Q: What surface does this nanobody cover on its target, a TIGR03668 family PPOX class F420-dependent oxidoreductase from Minwuia?

Target: MISKEEREFVLRRPLGHLGTADAGAAPHVMPVCFALEAAEIFIPIDEKPKGGDIRRLKRLRNIADNPRVCLMVDRYDPDWSGLGWVMLRGAAAIWERAADRAGAIELLRARYVQYQSMDLETRPLIVIRVDNVSSWGDLSR

Starting nanobody: EVQLVESGGGLVQAGESLRLSCAASGSISDFVAVGWYRQPPGKQREGVAAIVQDVITNYAESVKGRFAISKANAKNTVYLQMNSLRPEDTAVYYCKVIRGGRVYWGQGTQVTVSS

The two are predicted to dock like this:
């Protein structure tokens, strides 16, 4: 369950850090754009694959091998009373059907105007069903 | 189902202002995103402004500083204040909302800005 304060902290931040791991627990972390609705996180594939199969992306291969993932959203402040973070953990799935993805794509385009000109409809979508939340610090801003 | 009805469009001179309204049949406090899109003549529909989950307000670069989106939850209405209008703002303007994973569009209202 994501509290109102945790949800607002996450939504105010445009960037999260997605953690995945392969079957051997080798970790991978990268910055992602995301949307959050209810207990689901939607992460688009916004990289243009250079001559390769989009499914060779490390995060997609990892999720196929190990669906346990984490999204970290944080704020650094040189005044440390202003530090804060929210960690959202859950099971990730890869959504490929257009009907399943349409609402999430439009929410992403509302959050990130840059996606309005980007072809997201032909790419898979990472969907995380959040089942655990932890947080720390000043989440009021 | 959500029904959206836009109003406030019309013919104006460059430099003038218009205020568009979008009346919603459902409670707009339940919408995860509310926004305005426009379709200029002969072009694809493009985003203009959005309020996303009450924490983010986005504008297209071409309208920043001139347009302002707002909403009145008690009136179930979304607004677009359009100031310093230019001929390139000529378009059909559509209200769009997202609720429960579904997208709803209004019928559109014509805005024409003459030079």
């Amino acid at each position: 369950m994501i509290s109102k304060e945790e949800r607002e902290f996450v939504l105010r931040r445009p960037l999260g850090h997605l953690g995945t791991a392969d079957a051997g627990a080798a970790p991978h972390v990268m910055p992602v754009c995301f949307a959050l609705e209810a207990a689901e996180i939607f992460i688009p594939i916004d990289e243009k694959p250079k001559g390769g199969d989009i499914r060779r992306l490390k995060r997609l291969r990892n999720i196929a091998d190990n669906p346990r993932v984490c999204l970290m959203v944080d704020r650094y402040d040189p005044d440390w009373s202003g530090l804060g973070w929210v960690m959202l953990r859950g099971a990730a799935a890869i959504w490929e059907r257009a009907a399943d993805r349409a609402g999430a794509i439009e929410l992403l385009r509302a959050r990130y105007v840059q996606y309005q000109s980007m072809d997201l409809e032909t790419r898979p979508l990472i969907v995380i069903r959040v089942d655990n939340v932890s947080s720390w610090g000043d989440l009021s801003r | 189902e959500v029904q959206l009805v836009e109003s406030g469009g019309g013919l104006v001179q460059a430099g003038e202002s218009l205020r568009l309204s979008c009346a919603a049949s459902g409670s707009i406090s339940d919408f995860v995103a509310v926004g305005w899109y426009r379709q200029p003549p002969g072009k694809q529909r493009e985003g203009v402004a959005a309020i996303v989950q009450d924490v983010i307000t986005n504008y297209a670069e071409s309208v920043k500083g001139r347009f302002a989106i707002s909403k009145a939850n008690a009136k179930n209405t979304v607004y677009l204040q359009m100031n310093s209008l230019r001929p390139e703002d000529t378009a059909v303007y559509y209200c769009k909302v997202i609720r429960g994973g579904r997208v709803y569009w209004g019928q559109g209202t014509q805005v024409t800005v003459s030079s």

A: A mostly helical patch, with a short stretch of strand, where leucines sit among glutamates and arginines. All structures and binding effects here come from computation, not experiment. Numbering runs sequentially along each chain, without an antibody scheme.

Q: What do Ile56Leu and Asn58Ser do in the binder's CDR2?

A: Ile56 rests on target Arg111, while Asn58 hydrogen-bonds to the backbone of target Ala110 and Arg111 and touches Val113. The pair is expected to reduce affinity, so the start remains the baseline. No reliable pose emerges, but serine may be too short to reach that backbone.

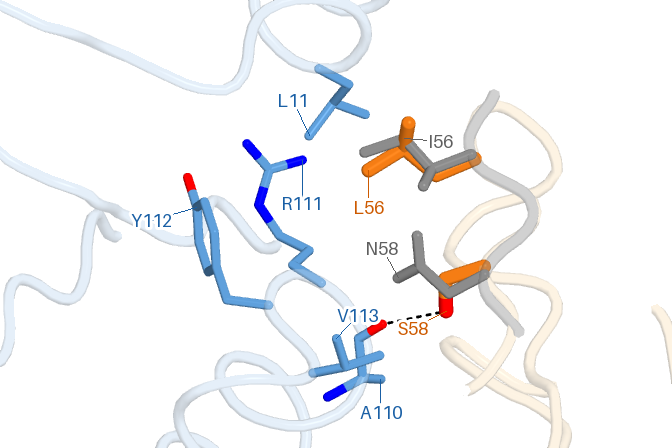
Ile56Leu and Asn58Ser near target Ala110, Arg111 and Val113, with old side chains gray, new ones orange and target residues blue. Dashes in these pictures mark polar contacts in a single prediction; the text follows the consensus of the predictions, so the two can differ.

Q: What about Val52Ala, Tyr59Thr and Ile98Asn?

A: In CDR2, Val52 lies against target Ala110 and Arg111, and Tyr59 grazes Val113. In CDR3, Ile98 meets target Glu106 and Leu107. Predicted affinity falls. The new geometry is uncertain, though lost hydrophobic packing is a plausible cause.

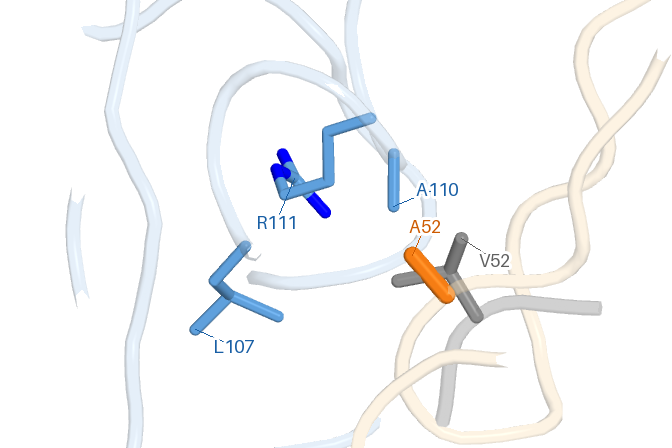
Val52Ala beside target Leu107, Ala110 and Arg111.

Q: And Val52Arg with Lys96Ser and Val103Leu?

A: Besides Val52's contact with target Ala110 and Arg111, this alters two CDR3 residues touching target Glu106, Lys96 through a salt bridge. The design is expected to reduce affinity. Its contacts are unresolved, but serine cannot keep that charge pair, which may contribute.

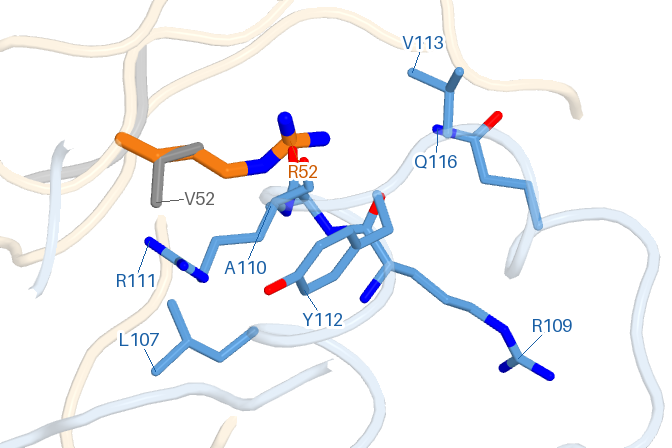
Val52Arg, overlaid on the baseline pose, near target Ala110 and Arg111.

Q: How do Val32Ile and Tyr59Lys fare?

A: Val32, in CDR1, sits against target Glu37 and Leu107, while Tyr59 only brushes Val113. Reduced affinity is expected, and without a dependable pose the contacts offer no explanation.

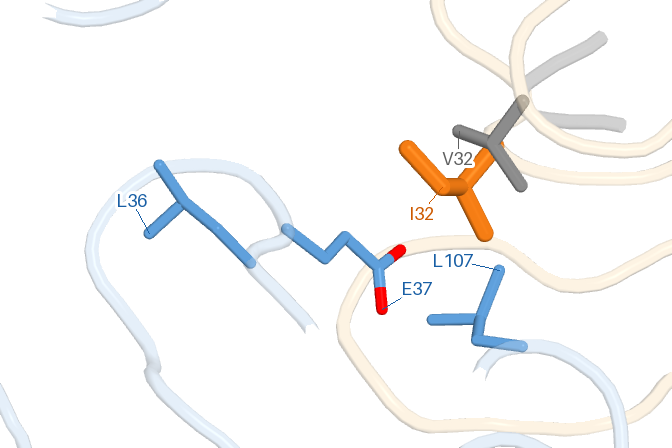
Val32Ile beside target Leu36, Glu37 and Leu107.

Q: Suppose Val32Tyr, Val52Ala and Asn58Asp come together?

A: The original residues span the target from Glu37 and Leu107 to Ala110, Arg111 and Val113. Replacing them is expected to reduce affinity. The binder cannot be placed confidently, but tyrosine may crowd its site, and aspartate lacks asparagine's side-chain hydrogen-bond donor.

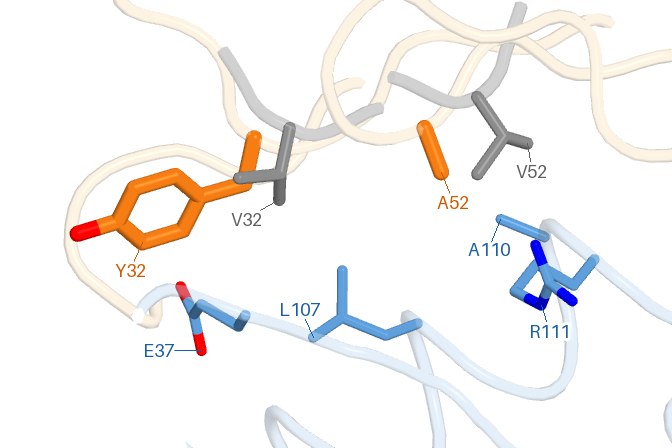
Val32Tyr and Val52Ala near target Glu37, Leu107, Ala110 and Arg111.

Q: What happens with Val55Ile and Gly101Gln?

A: Val55, in CDR2, touches target Leu11 and Arg12, and Gly101, in CDR3, skims target Glu37 and Gly103. This design is expected to enhance affinity and becomes the baseline. Ile55 additionally reaches target Glu8, while Gln101 hydrogen-bonds to target Arg101 and, backbone to backbone, Gly103. Either extension of the interface could be responsible.

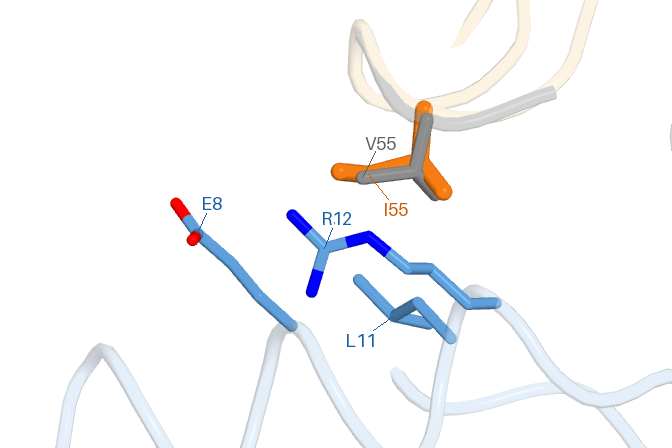
Val55Ile beside target Glu8, Leu11 and Arg12.

Q: And Gln53Asn with Thr57Ile, both in CDR2?

A: Gln53 touches target Leu11 and Leu107 and hydrogen-bonds to the backbone of Leu36; Thr57 has no stable partner. The pair is expected to enhance affinity greatly, and both carry forward.

Asn53 keeps the Leu11 and Leu36 contacts, and Ile57 still lacks a partner. Elsewhere, binder Gly100 and Gln101 gain hydrogen bonds to target Glu37, while contacts with target Arg12 and Arg101 lapse. Perhaps the shorter amide lets CDR3 settle against the strand, though neither substitution is tested alone.

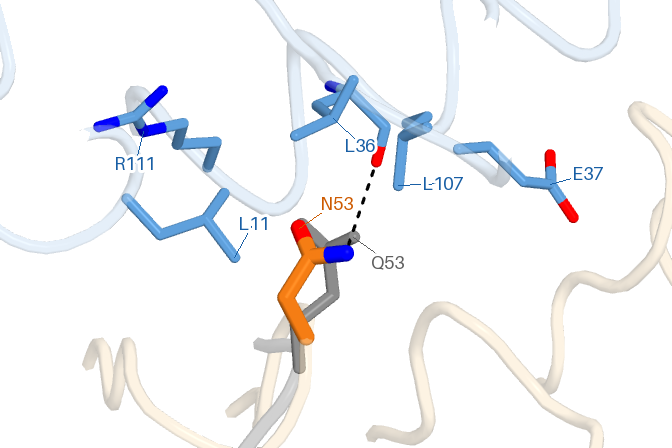
Gln53Asn among target Leu11, Leu36, Glu37 and Leu107.

Q: What do Val52Asn and Gln101Tyr do?

A: Val52 covers target Ala110 and Arg111, while Gln101 bonds to target Glu37 and leans on Phe42 and Gly103. A large reduction in affinity is predicted, with no trustworthy pose. Burying a polar amide at 52 or accommodating a ring at 101 could be costly.

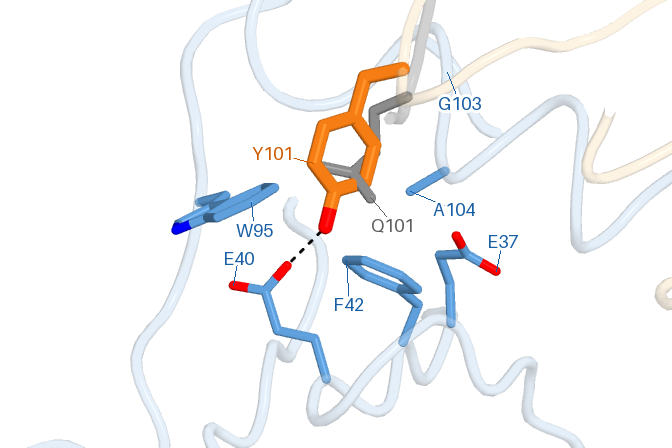
Gln101Tyr near target Glu37, Phe42 and Gly103.

Q: How about Val52Pro and Ile98Leu?

A: Both originals press on one target helix, Val52 at Ala110 and Arg111, Ile98 at Glu106 and Leu107. Expected affinity drops sharply. The arrangement is uncertain, but both replacements are nonpolar, suggesting that shape or backbone geometry matters too.

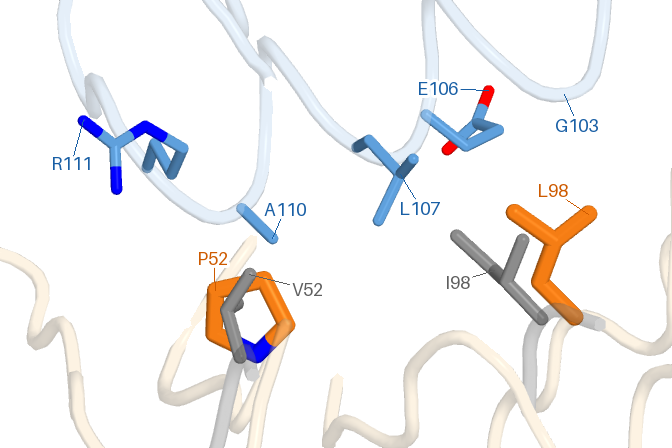
Val52Pro and Ile98Leu along target Glu106, Leu107, Ala110 and Arg111.

Q: What follows from Val32Asn and Ile55Tyr?

A: Val32 contacts target Glu37 and Leu107, and Ile55 contacts target Glu8 and Leu11. The design is expected to reduce affinity greatly. Asn32 gains a hydrogen bond to Glu37 and Tyr55 one to Glu8, but binder Asn53 loses its bond to Leu36, and the CDR3 backbone lets go of Glu37. The new bonds seem a poor trade for that hold on the strand.

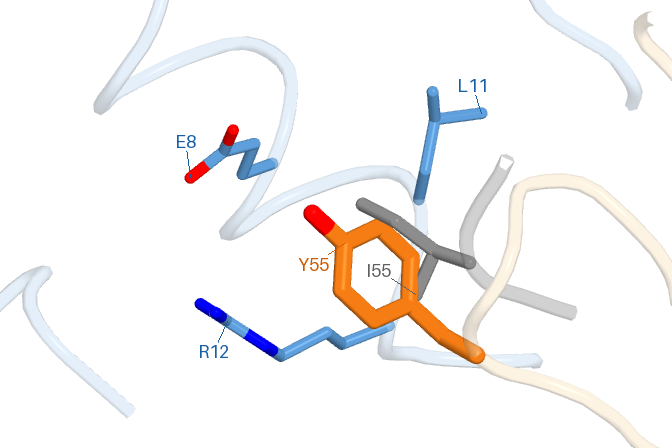
Ile55Tyr beside target Glu8, Leu11 and Arg12.

Q: And Ile55Val with Gly100Ala?

A: Ile55 spans target Glu8 and Leu11, and Gly100's backbone bonds to target Glu37. These substitutions are expected to reduce affinity. Ala100 keeps the bond, but Val55 reaches only Leu11, so lost packing may contribute.

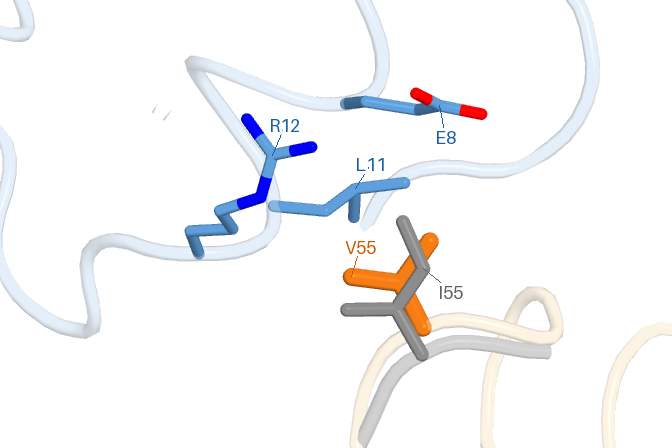
Ile55Val near target Glu8, Leu11 and Arg12.

Q: What about Ser29Glu, Lys96Arg and Gln101Gly?

A: Ser29, in CDR1, has no lasting contact, Lys96 pairs with target Glu106, and Gln101 meets target Glu37, Phe42 and Gly103. Enhanced affinity is expected, making this the baseline.

Arg96 keeps the salt bridge, and the binder's framework Tyr37 now touches and hydrogen-bonds to Glu106. Glu29 finds no steady partner, and Gly101 hardly reaches the target. Arginine's broad charged group may position Glu106 for the tyrosine, although the gain belongs to the trio.

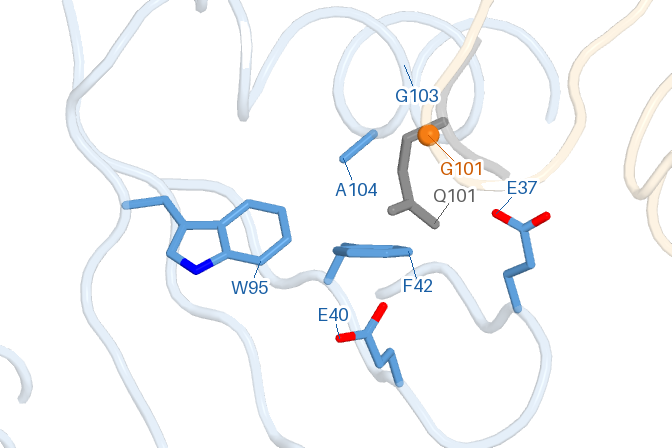
Gln101Gly near target Glu37, Phe42 and Gly103.

Q: How do Ile55Tyr, Asn58Met and Gly100Leu fare?

A: Ile55 rests on target Glu8 and Leu11, Asn58 bonds to the target backbone at Ala110 and Arg111, and Gly100 bonds to target Glu37. Modelled affinity falls steeply, and no clear pose emerges. Methionine cannot replace asparagine's hydrogen bonds, and the other two may be too bulky.

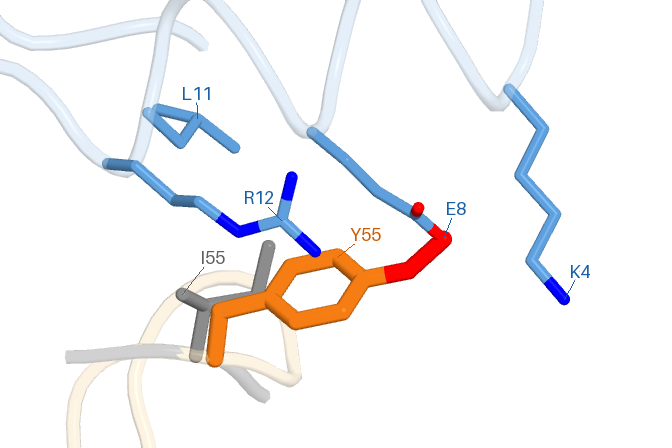
Ile55Tyr near target Lys4, Glu8, Leu11 and Arg12.

Q: And Ala33Gln, Asn58His and Gly100Tyr?

A: Ala33, in CDR1, lightly touches target Leu107 and Ala110, while Asn58 and Gly100 make the bonds just described. This combination is expected to reduce affinity greatly. Its contacts are uncertain, but every replacement is larger, so crowding is plausible.

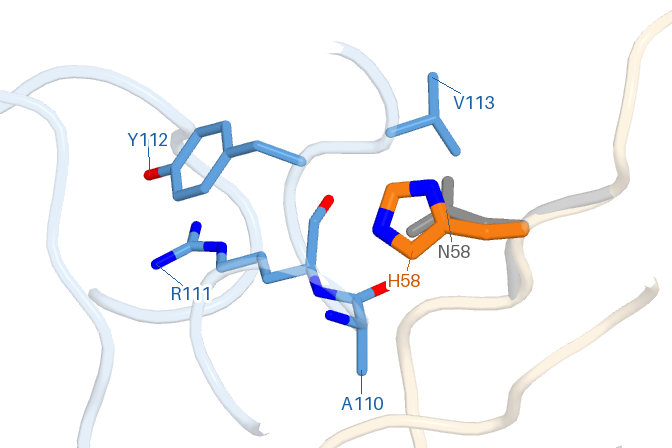
Asn58His, overlaid on the baseline pose, near target Ala110, Arg111 and Val113.

Q: What do Ile56Thr, Arg96Met and Gly101Asn do?

A: Ile56 lies on target Arg111, Arg96 pairs with target Glu106, and Gly101 grazes target Glu37 and Gly103. Much lower affinity is predicted. Thr56 and Met96 make no stable contact, and binder Tyr37 loses its packing against Glu106. Asn101 adds hydrogen bonds to target Glu37, Gly103 and Ala104, apparently too little to compensate.

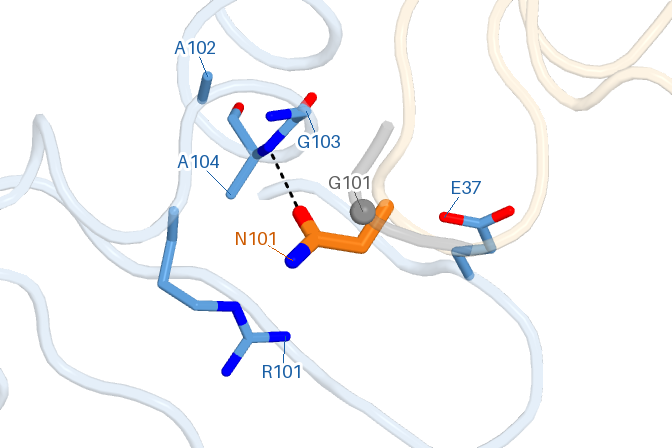
Gly101Asn among target Glu37, Arg101, Gly103 and Ala104.

Q: What about Ile55Tyr with Gly101Ser?

A: Ile55 meets target Glu8 and Leu11, while Gly101 skims target Glu37 and Gly103. The pair is expected to reduce affinity greatly. Tyr55 keeps both partners and Ser101's backbone gains a bond to Glu37, so the contacts do not explain the loss.

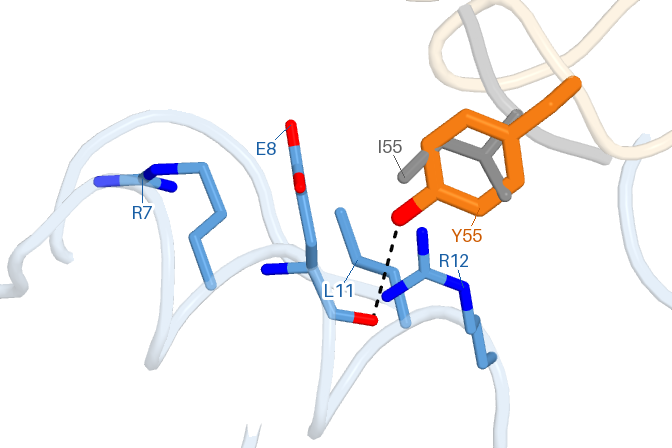
Ile55Tyr beside target Arg7, Glu8, Leu11 and Arg12.

Q: Which design comes out best overall?

A: The one carrying Ser29Glu, Gln53Asn, Val55Ile, Thr57Ile and Lys96Arg, with position 101 back to glycine. Its interface is confidently modelled, and its expected affinity is far above the start's.

Final nanobody: EVQLVESGGGLVQAGESLRLSCAASGSIEDFVAVGWYRQPPGKQREGVAAIVNDIIINYAESVKGRFAISKANAKNTVYLQMNSLRPEDTAVYYCRVIRGGRVYWGQGTQVTVSS

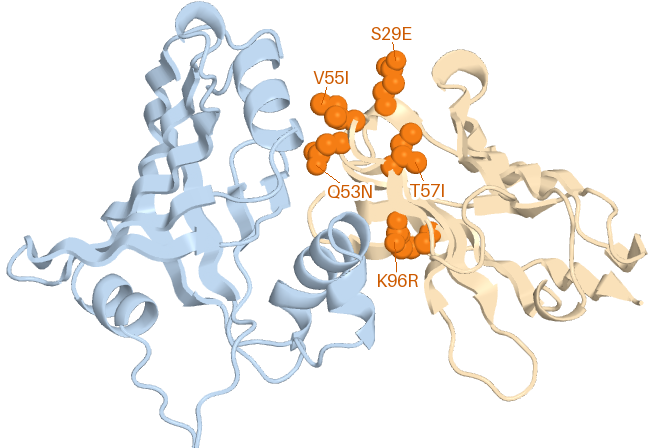
The final complex, with the target pale blue, the binder pale orange and side chains that differ from the start as orange spheres.

Q: So what does this target want from a binder?

A: The predictions favor aliphatic side chains at binder Val32, Val52, Ile56 and Ile98, along the target helix from Glu106 to Arg111, and at Ile55 against target Glu8 and Leu11. They favor short amides, Asn53 and Asn58, for bonding to the target backbone. Target Glu106 suits a positive partner at 96, supported by binder Tyr37, while a small Gly100 offers its backbone to target Glu37.

They disfavor designs that remove the charge at 96, replace Val32, Val52 or Asn58, enlarge Gly100 or put tyrosine at 55. Because substitutions come in groups, these preferences are inferences. Extra hydrogen bonds, as at 101, do not reliably improve predicted affinity, especially when established contacts are lost.